A binder for this site on chorismate lyase from Verrucomicrobiae faces a chemically mixed surface, where helices, strands and loops place charged groups and histidines beside aliphatic side chains. Covering the nonpolar parts can be rewarding, but any polar group stripped of water needs a new partner.

Target sequence: MDLTPPTLPAELAPLLAVSPLGETPLAWIPAADVLAPYQHLLVHDHDMTSELAGFHGDKITLEVLHSRQSGDTYLREVVLHAATTGSPVEYGLIEIQLAAFPADLRPLILAGQTPLGSILNASGLAYRSHPKGFFTVPAHTLDHIFSPSPGGAVLFGRYNHLVYGESTCLARILEILPTATTPERTNS

Starting sequence of the 66-residue helical minibinder: SKFEVLHGEYLRRIAYRARRLAELEASGDDSATTRQTIADLKRFKATAFRELAALIRREERRLARQ

Co-folded model of the target and the binder:
Amino acid sequence: MDLTPPTLPAELAPLLAVSPLGETPLAWIPAADVLAPYQHLLVHDHDMTSELAGFHGDKITLEVLHSRQSGDTYLREVVLHAATTGSPVEYGLIEIQLAAFPADLRPLILAGQTPLGSILNASGLAYRSHPKGFFTVPAHTLDHIFSPSPGGAVLFGRYNHLVYGESTCLARILEILPTATTPERTNS
Amino acid sequence: SKFEVLHGEYLRRIAYRARRLAELEASGDDSATTRQTIADLKRFKATAFRELAALIRREERRLARQ
Repeated sequence: MDLTPPTLPAELAPLLAVSPLGETPLAWIPAADVLAPYQHLLVHDHDMTSELAGFHGDKITLEVLHSRQSGDTYLREVVLHAATTGSPVEYGLIEIQLAAFPADLRPLILAGQTPLGSILNASGLAYRSHPKGFFTVPAHTLDHIFSPSPGGAVLFGRYNHLVYGESTCLARILEILPTATTPERTNS
Repeated sequence: SKFEVLHGEYLRRIAYRARRLAELEASGDDSATTRQTIADLKRFKATAFRELAALIRREERRLARQ
């Protein structure tokens, strides 16, 4: 189970065409090999946006870099930012199954103003993360998003499904974290 | 500073999108998918320039108030 790389959905191909991730193989790793502090942020079954908010001590804001809708499928390339510093805290490629959401949430999702996890949390919908795999990529892969990293660094990420109930898939998500810096919070 | 972080980020993203557009336009690929990707990249590049301009105006106002 842990040794079999997940198959990415074909629906992500348009996002991979505009992302450097389309040119870079993901190096899949077991959950146990995800290093701290990334393990605390990636290896869990709850809301990523809340975990990032707690880790950074800040509200999390959404930026949509690229989006496309085809029928009930909504694709977007996003960056999440720490609101106070503006720092990017996650890069994501997301395939959203709009028909699986309550109809009143769909306009909020499509507006592209609020992180998906924040919308879901405010709605009270009982959802959870269902991580399908963890991976690394060379840090320079995302130098246009995260500040350039020292040579040889890697970024950690996960491929995740957001699910409602036993089997209803709300979204399929590649999520990648920047390198952790010395937390400024520990110095205050 | 927040300004320096966002300013650098916007510049790097604008540069990436300009490079990607140049690559796609040079490819000679006239498929509907490639035309749509080019249109999307142009739209998001224009949005990034507007956001950068807004960021700069906000910083100018902040400095004027010091």

All structures and binding outcomes here are computational estimates, and none has been measured.

## Mutant 1: Asp40Tyr

In the presence of Asp40Tyr, on binder helix 2, predicted binding appears diminished. An aromatic ring replaces a small acid, but neither the start nor the mutant can be placed reliably on the target, so contacts offer no explanation.

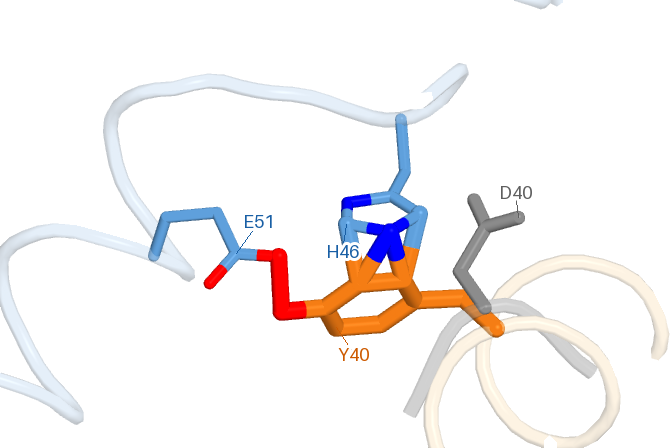
Asp40Tyr near target His46 and Glu51, with the old binder laid onto the new pose, the old side chain gray, the new one orange and target residues blue. Throughout, dashed lines are the polar contacts of just the one model drawn; the text goes by what most predictions agree on, which may be fewer bonds.

## Mutant 2: Leu6His

Predicted affinity after Leu6His, on helix 1, is reduced relative to the start. The edit trades a hydrophobic side chain for a polar ring, and the binder's placement stays uncertain.

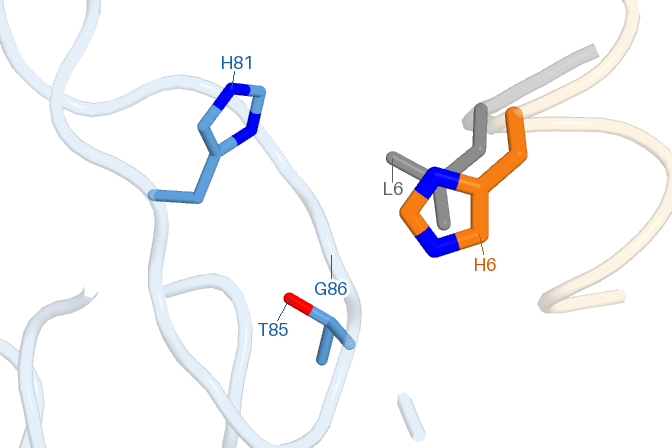
Leu6His with target His81, Thr85 and Gly86.

## Mutant 3: Arg12Leu

The computed effect of Arg12Leu, on helix 1, is unfavorable for binding. Leucine lacks arginine's charge and hydrogen-bond donors, though without a dependable pose no lost partner can be named.

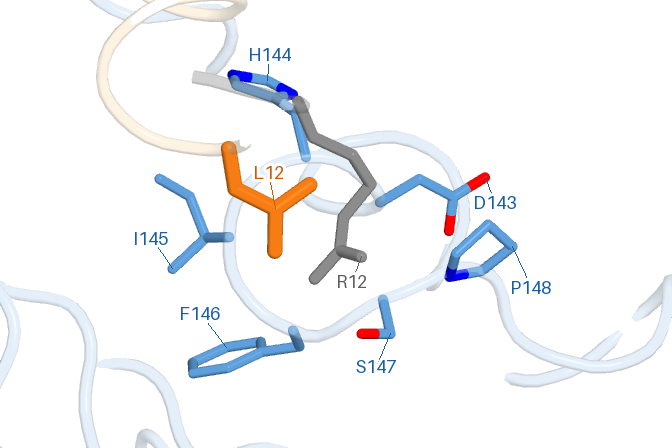
Arg12Leu beside target Asp143 through Pro148.

## Mutant 4: Asp40Asn

Following Asp40Asn, the binder is expected to bind more weakly than the start. Asparagine keeps roughly the size of aspartate but, like tyrosine, drops the charge. The acid may therefore matter, although the docking is too uncertain to show how.

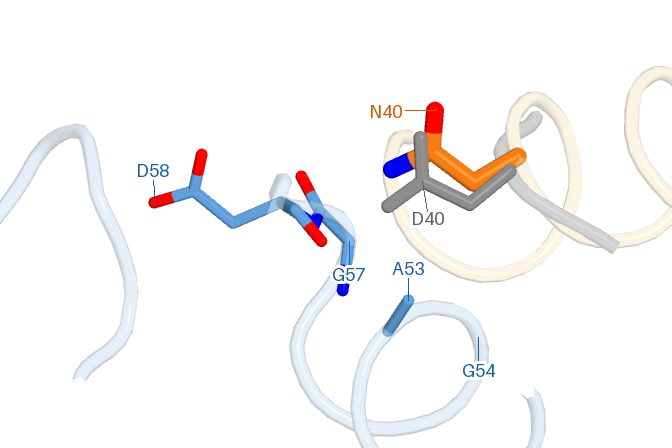
Asp40Asn near target Ala53, Gly54, Gly57 and Asp58, with the old binder laid onto the new pose.

## Mutant 5: Lys2Gln and Arg13Lys

With Lys2Gln and Arg13Lys together on helix 1, modelled binding appears diminished. One edit removes a positive charge and the other shortens a basic side chain. No reliable pose emerges, and their effects cannot be separated.

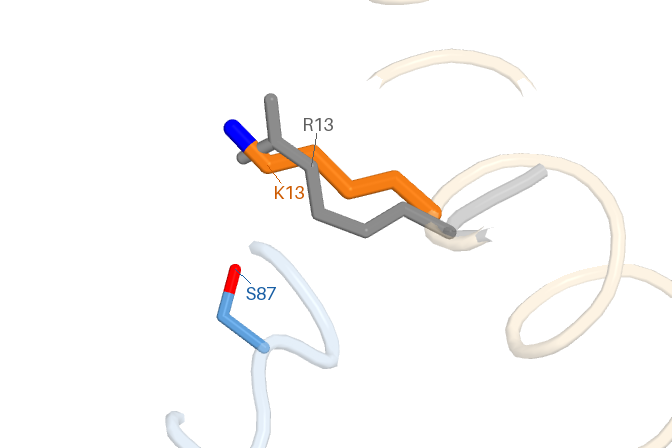
Arg13Lys near target Ser87, with the old binder laid onto the new pose.

## Mutant 6: Leu6Phe and Arg13Tyr

Predicted affinity after Leu6Phe and Arg13Tyr is reduced. Helix 1 gains two aromatic rings and loses a charge, with no trustworthy contacts to interpret. The start remains the running best.

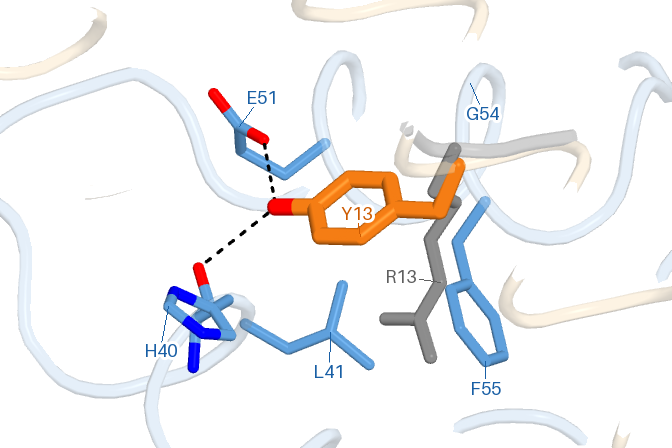
Arg13Tyr near target His40, Leu41, Glu51 and Phe55, with the old binder laid onto the new pose.

## Mutant 7: Glu9Gly

The computed effect of Glu9Gly, on helix 1, is strongly favorable for binding. The binder now takes a credible pose, in which Gly9 only grazes target His144. Since glycine contributes so little contact, the gain plausibly comes from removing a glutamate whose bulk or charge hinders the helix's approach. The edit is carried forward.

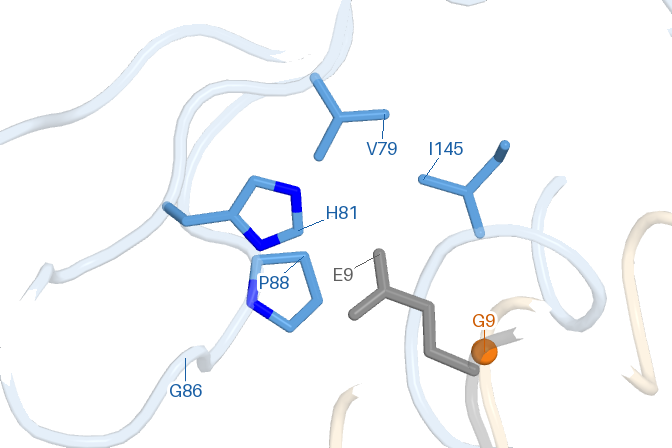
Glu9Gly with target Val79, His81, Gly86, Pro88 and Ile145.

## Mutant 8: Glu51Arg

Following Glu51Arg, on helix 2, the binder is predicted to bind about as strongly as before. The glutamate has no consistent partner, whereas arginine forms a salt bridge with target Glu63 and a hydrogen bond to the Val64 backbone. However, binder Tyr10 and Asp40 lose their packing against target Glu63 and His66, respectively, which may cancel the benefit. The running best is unchanged.

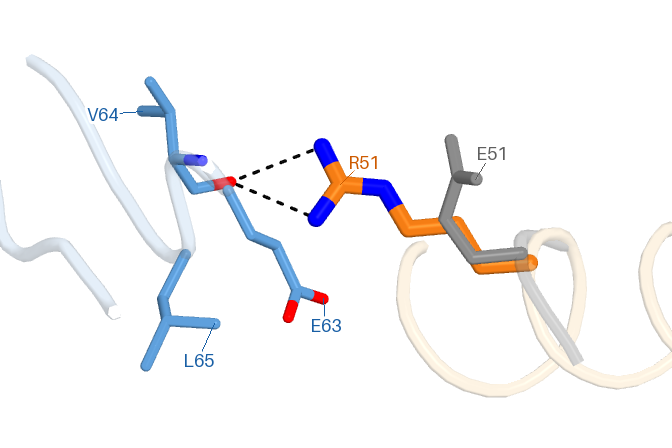
Glu51Arg with target Glu63, Val64 and Leu65.

## Mutant 9: Lys2Asn

In the presence of Lys2Asn, modelled binding appears diminished. Both side chains hydrogen-bond to the backbone of target Ala83 and rest against Thr85, but only lysine also reaches Gly86. Binder Val5 picks up that contact, while binder Thr37 leaves target Ala17. The longer lysine seems to suit this loop better, and it stays.

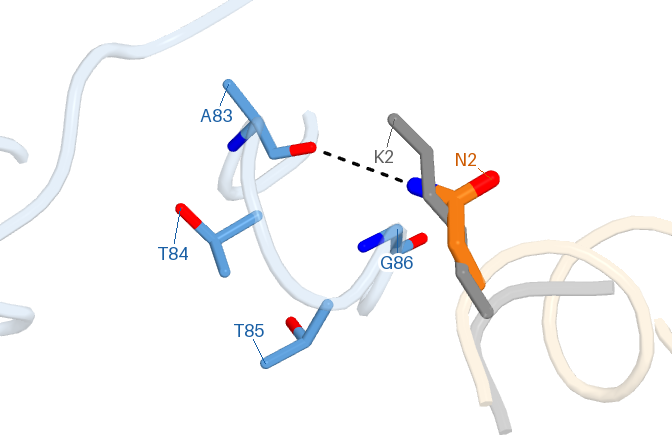
Lys2Asn beside target Ala83 through Gly86.

## Mutant 10: Arg12Trp

Predicted affinity after Arg12Trp is sharply reduced. In the running best, Arg12 hydrogen-bonds to the backbone of target Asp143 and lies against His144 and Pro148; with tryptophan, the pose becomes unreliable. Together with the earlier leucine result, this suggests that hydrophobic bulk cannot replace a flexible chain with a polar tip.

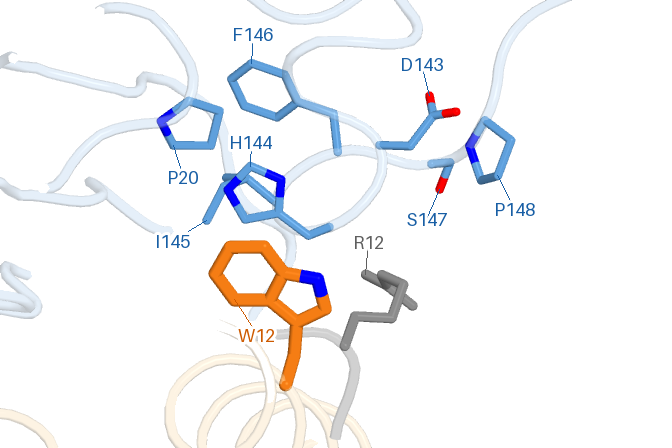
Arg12Trp with target Pro20 and Asp143 through Pro148.

## Mutant 11: Phe49Glu and Glu51Arg

The computed effect of Phe49Glu with Glu51Arg, both on helix 2, is favorable for binding. Arg51 again engages target Glu63 and the Val64 backbone, while position 49 has no lasting target contact before or after. Binder Tyr10, Gln36 and Asp40 lose packing against target Glu63, Arg68 and His66, respectively.

Because Glu51Arg alone is about neutral, Phe49Glu appears to make the difference, either independently or in concert with it. The contacts do not explain why. Both edits are carried forward.

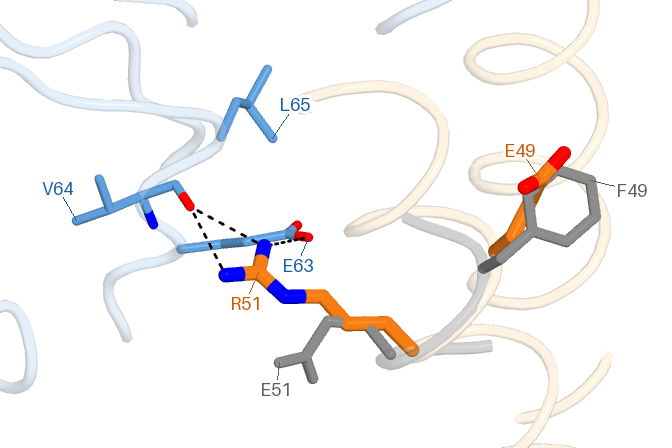
Glu51Arg and Phe49Glu with target Glu63, Val64 and Leu65.

## Mutant 12: Arg20Tyr

Following Arg20Tyr, on helix 1, the binder is expected to bind about as strongly as the running best. Arginine's packing and salt bridge with target Glu23 give way to a hydrogen bond to the Ala17 backbone and contact with Val18. The exchange seems roughly even, and Arg20 stays.

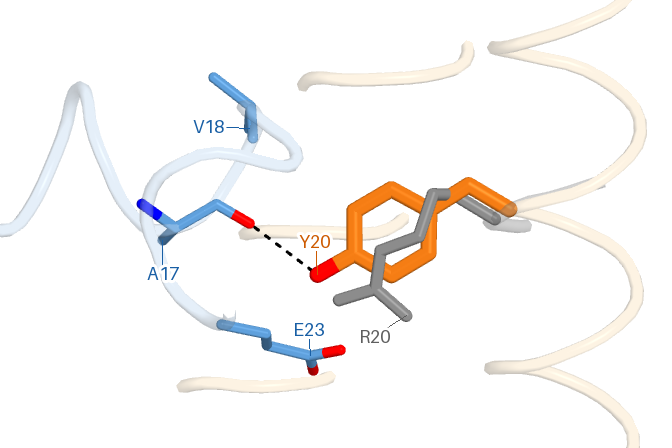
Arg20Tyr with target Ala17, Val18 and Glu23.

## Mutant 13: Phe44Arg and Arg51Phe

With Phe44Arg and Arg51Phe on helix 2, predicted binding appears greatly diminished. Position 44 keeps target His66 but leaves Val18 for Leu65 and a hydrogen bond to Ser67. Phe51 gives up the polar links to target Glu63 and Val64. Salt bridges also disappear between binder Arg17 and target Glu77, and between binder Asp40 and target Arg68. Either edit or both could be responsible, and neither is kept.

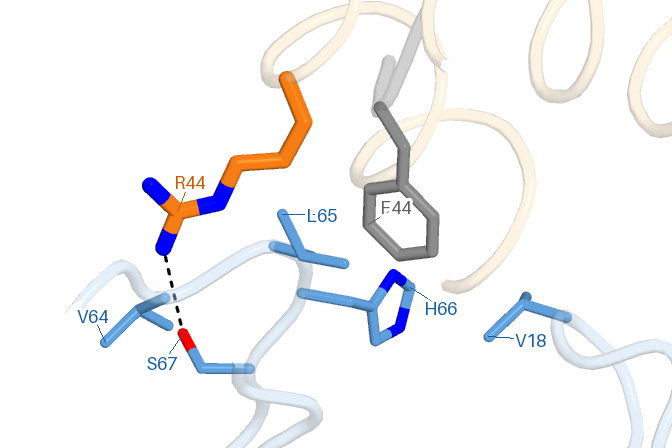
Phe44Arg with target Val18, Leu65, His66 and Ser67.

## Mutant 14: Arg13Thr

Modelled affinity after Arg13Thr is much reduced. Arg13 pairs with target Glu63 while lying against Leu65, His144 and Ile145, and the mutant has no dependable pose. Short, uncharged threonine probably cannot span the target's strand and helix as arginine does, so Arg13 stays.

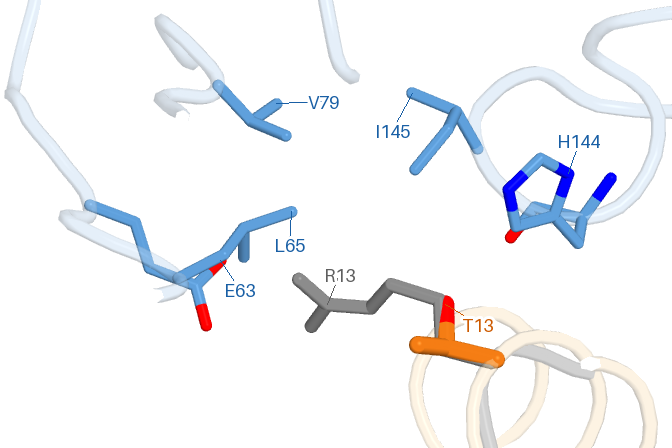
Arg13Thr laid onto the earlier design's pose, with target Glu63, Leu65, His144 and Ile145.

## Mutant 15: Leu41Ala

The computed effect of Leu41Ala, on helix 2, is strongly unfavorable for binding. Leucine sits against target Val18, whereas alanine merely brushes Glu63 in a shifted pose. Binder Arg13 also loses its packing with target Leu65 and His144. Leu41 is retained, and its hydrophobic contact likely helps position the whole binder.

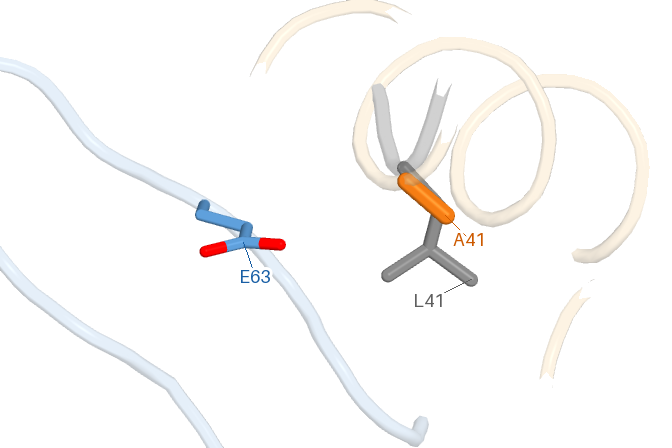
Leu41Ala near target Glu63, with the old binder laid onto the new pose.

## Mutant 16: Phe44Ile

Following Phe44Ile, the binder is predicted to bind more strongly. Isoleucine meets the same target residues, Val18 and His66. Elsewhere, binder Arg20 gains a hydrogen bond to the target Ala17 backbone and binder Asp40 regains target His66, although binder Arg13 loses target Leu65. A smaller hydrophobic side chain may let the helices settle more favorably. The edit joins the running best.

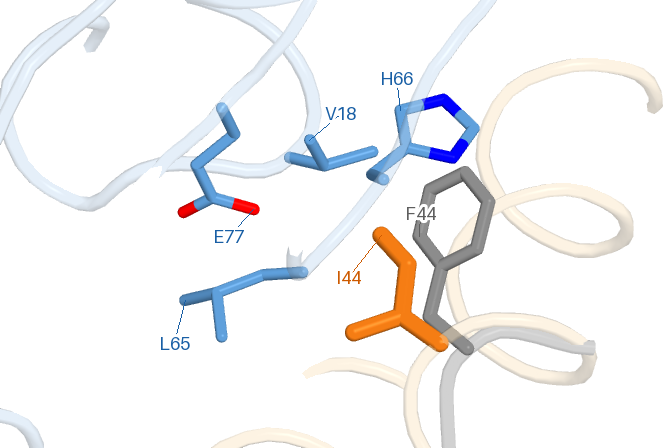
Phe44Ile with target Val18, Leu65, His66 and Glu77.

## Mutant 17: Ile44His

In the presence of Ile44His, modelled binding appears greatly diminished. Histidine keeps target His66 but trades Val18 for Leu65, as Arg44 does, and binder Arg13 also returns to Leu65. Phenylalanine and isoleucine both reach Val18, suggesting that nonpolar contact there matters more than contact with Leu65. Ile44 stays.

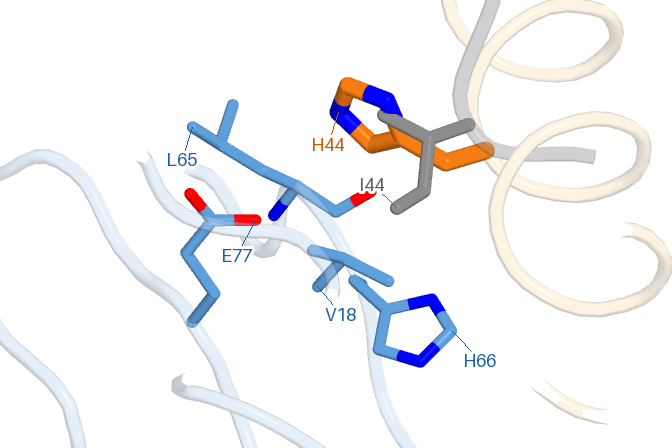
Ile44His with target Val18, Leu65, His66 and Glu77.

## Mutant 18: Arg17Tyr

Predicted affinity after Arg17Tyr, on helix 1, is essentially unchanged. Arginine forms a salt bridge with target Glu77 and a hydrogen bond to the Val18 backbone, while tyrosine only skims Leu65. The contacts do not explain this tolerance, though polar bonds often barely repay the cost of displacing water. The edit is not kept.

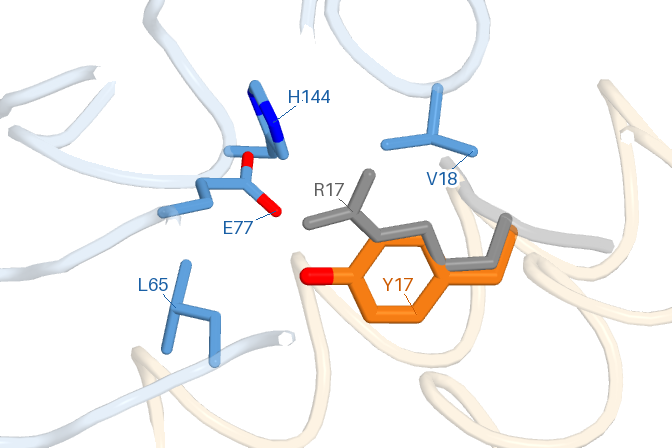
Arg17Tyr with target Val18, Leu65, Glu77 and His144.

## What the target wants

The best design overall carries Glu9Gly, Phe44Ile, Phe49Glu and Glu51Arg. It ranks far above the start in predicted binding, and its interface is modelled with confidence.

Final sequence: SKFEVLHGGYLRRIAYRARRLAELEASGDDSATTRQTIADLKRIKATAERRLAALIRREERRLARQ

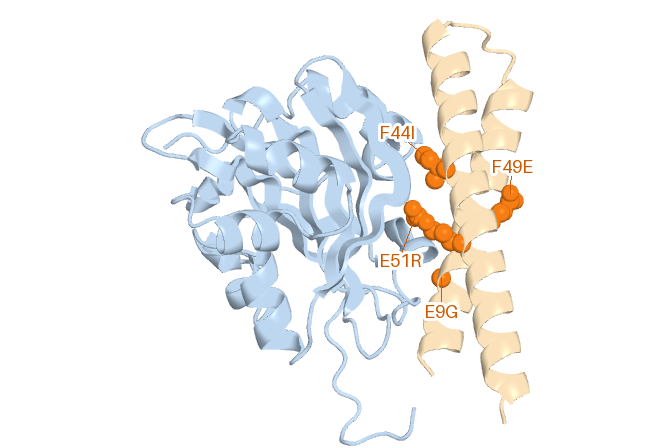
The whole final complex, with the target pale blue, the binder pale orange and side chains that differ from the start as orange spheres.

On binder helix 1, the predictions favor glycine over glutamate at position 9 and long, basic side chains nearby: Lys2 at the target's Ala83 loop, Arg12 at the Asp143 backbone, and Arg13 between Glu63 and His144. Binder Leu6 adds packing against target Gly86, and binder Tyr16 against target Pro20 and His144. Positions 17 and 20 are more permissive, each accepting tyrosine despite losing a salt bridge.

On helix 2, they favor aliphatic Leu41 and Ile44 against target Val18, supported by binder Thr37 at target Ala17 and an acidic Asp40 paired with target Arg68. Binder Arg51 reaches target Glu63, but shows a predicted benefit only alongside Glu49. The changes the predictions most clearly discourage are hydrophobic replacements for Arg12, threonine in place of Arg13, shrinking Leu41 to alanine, and a polar side chain such as histidine at position 44.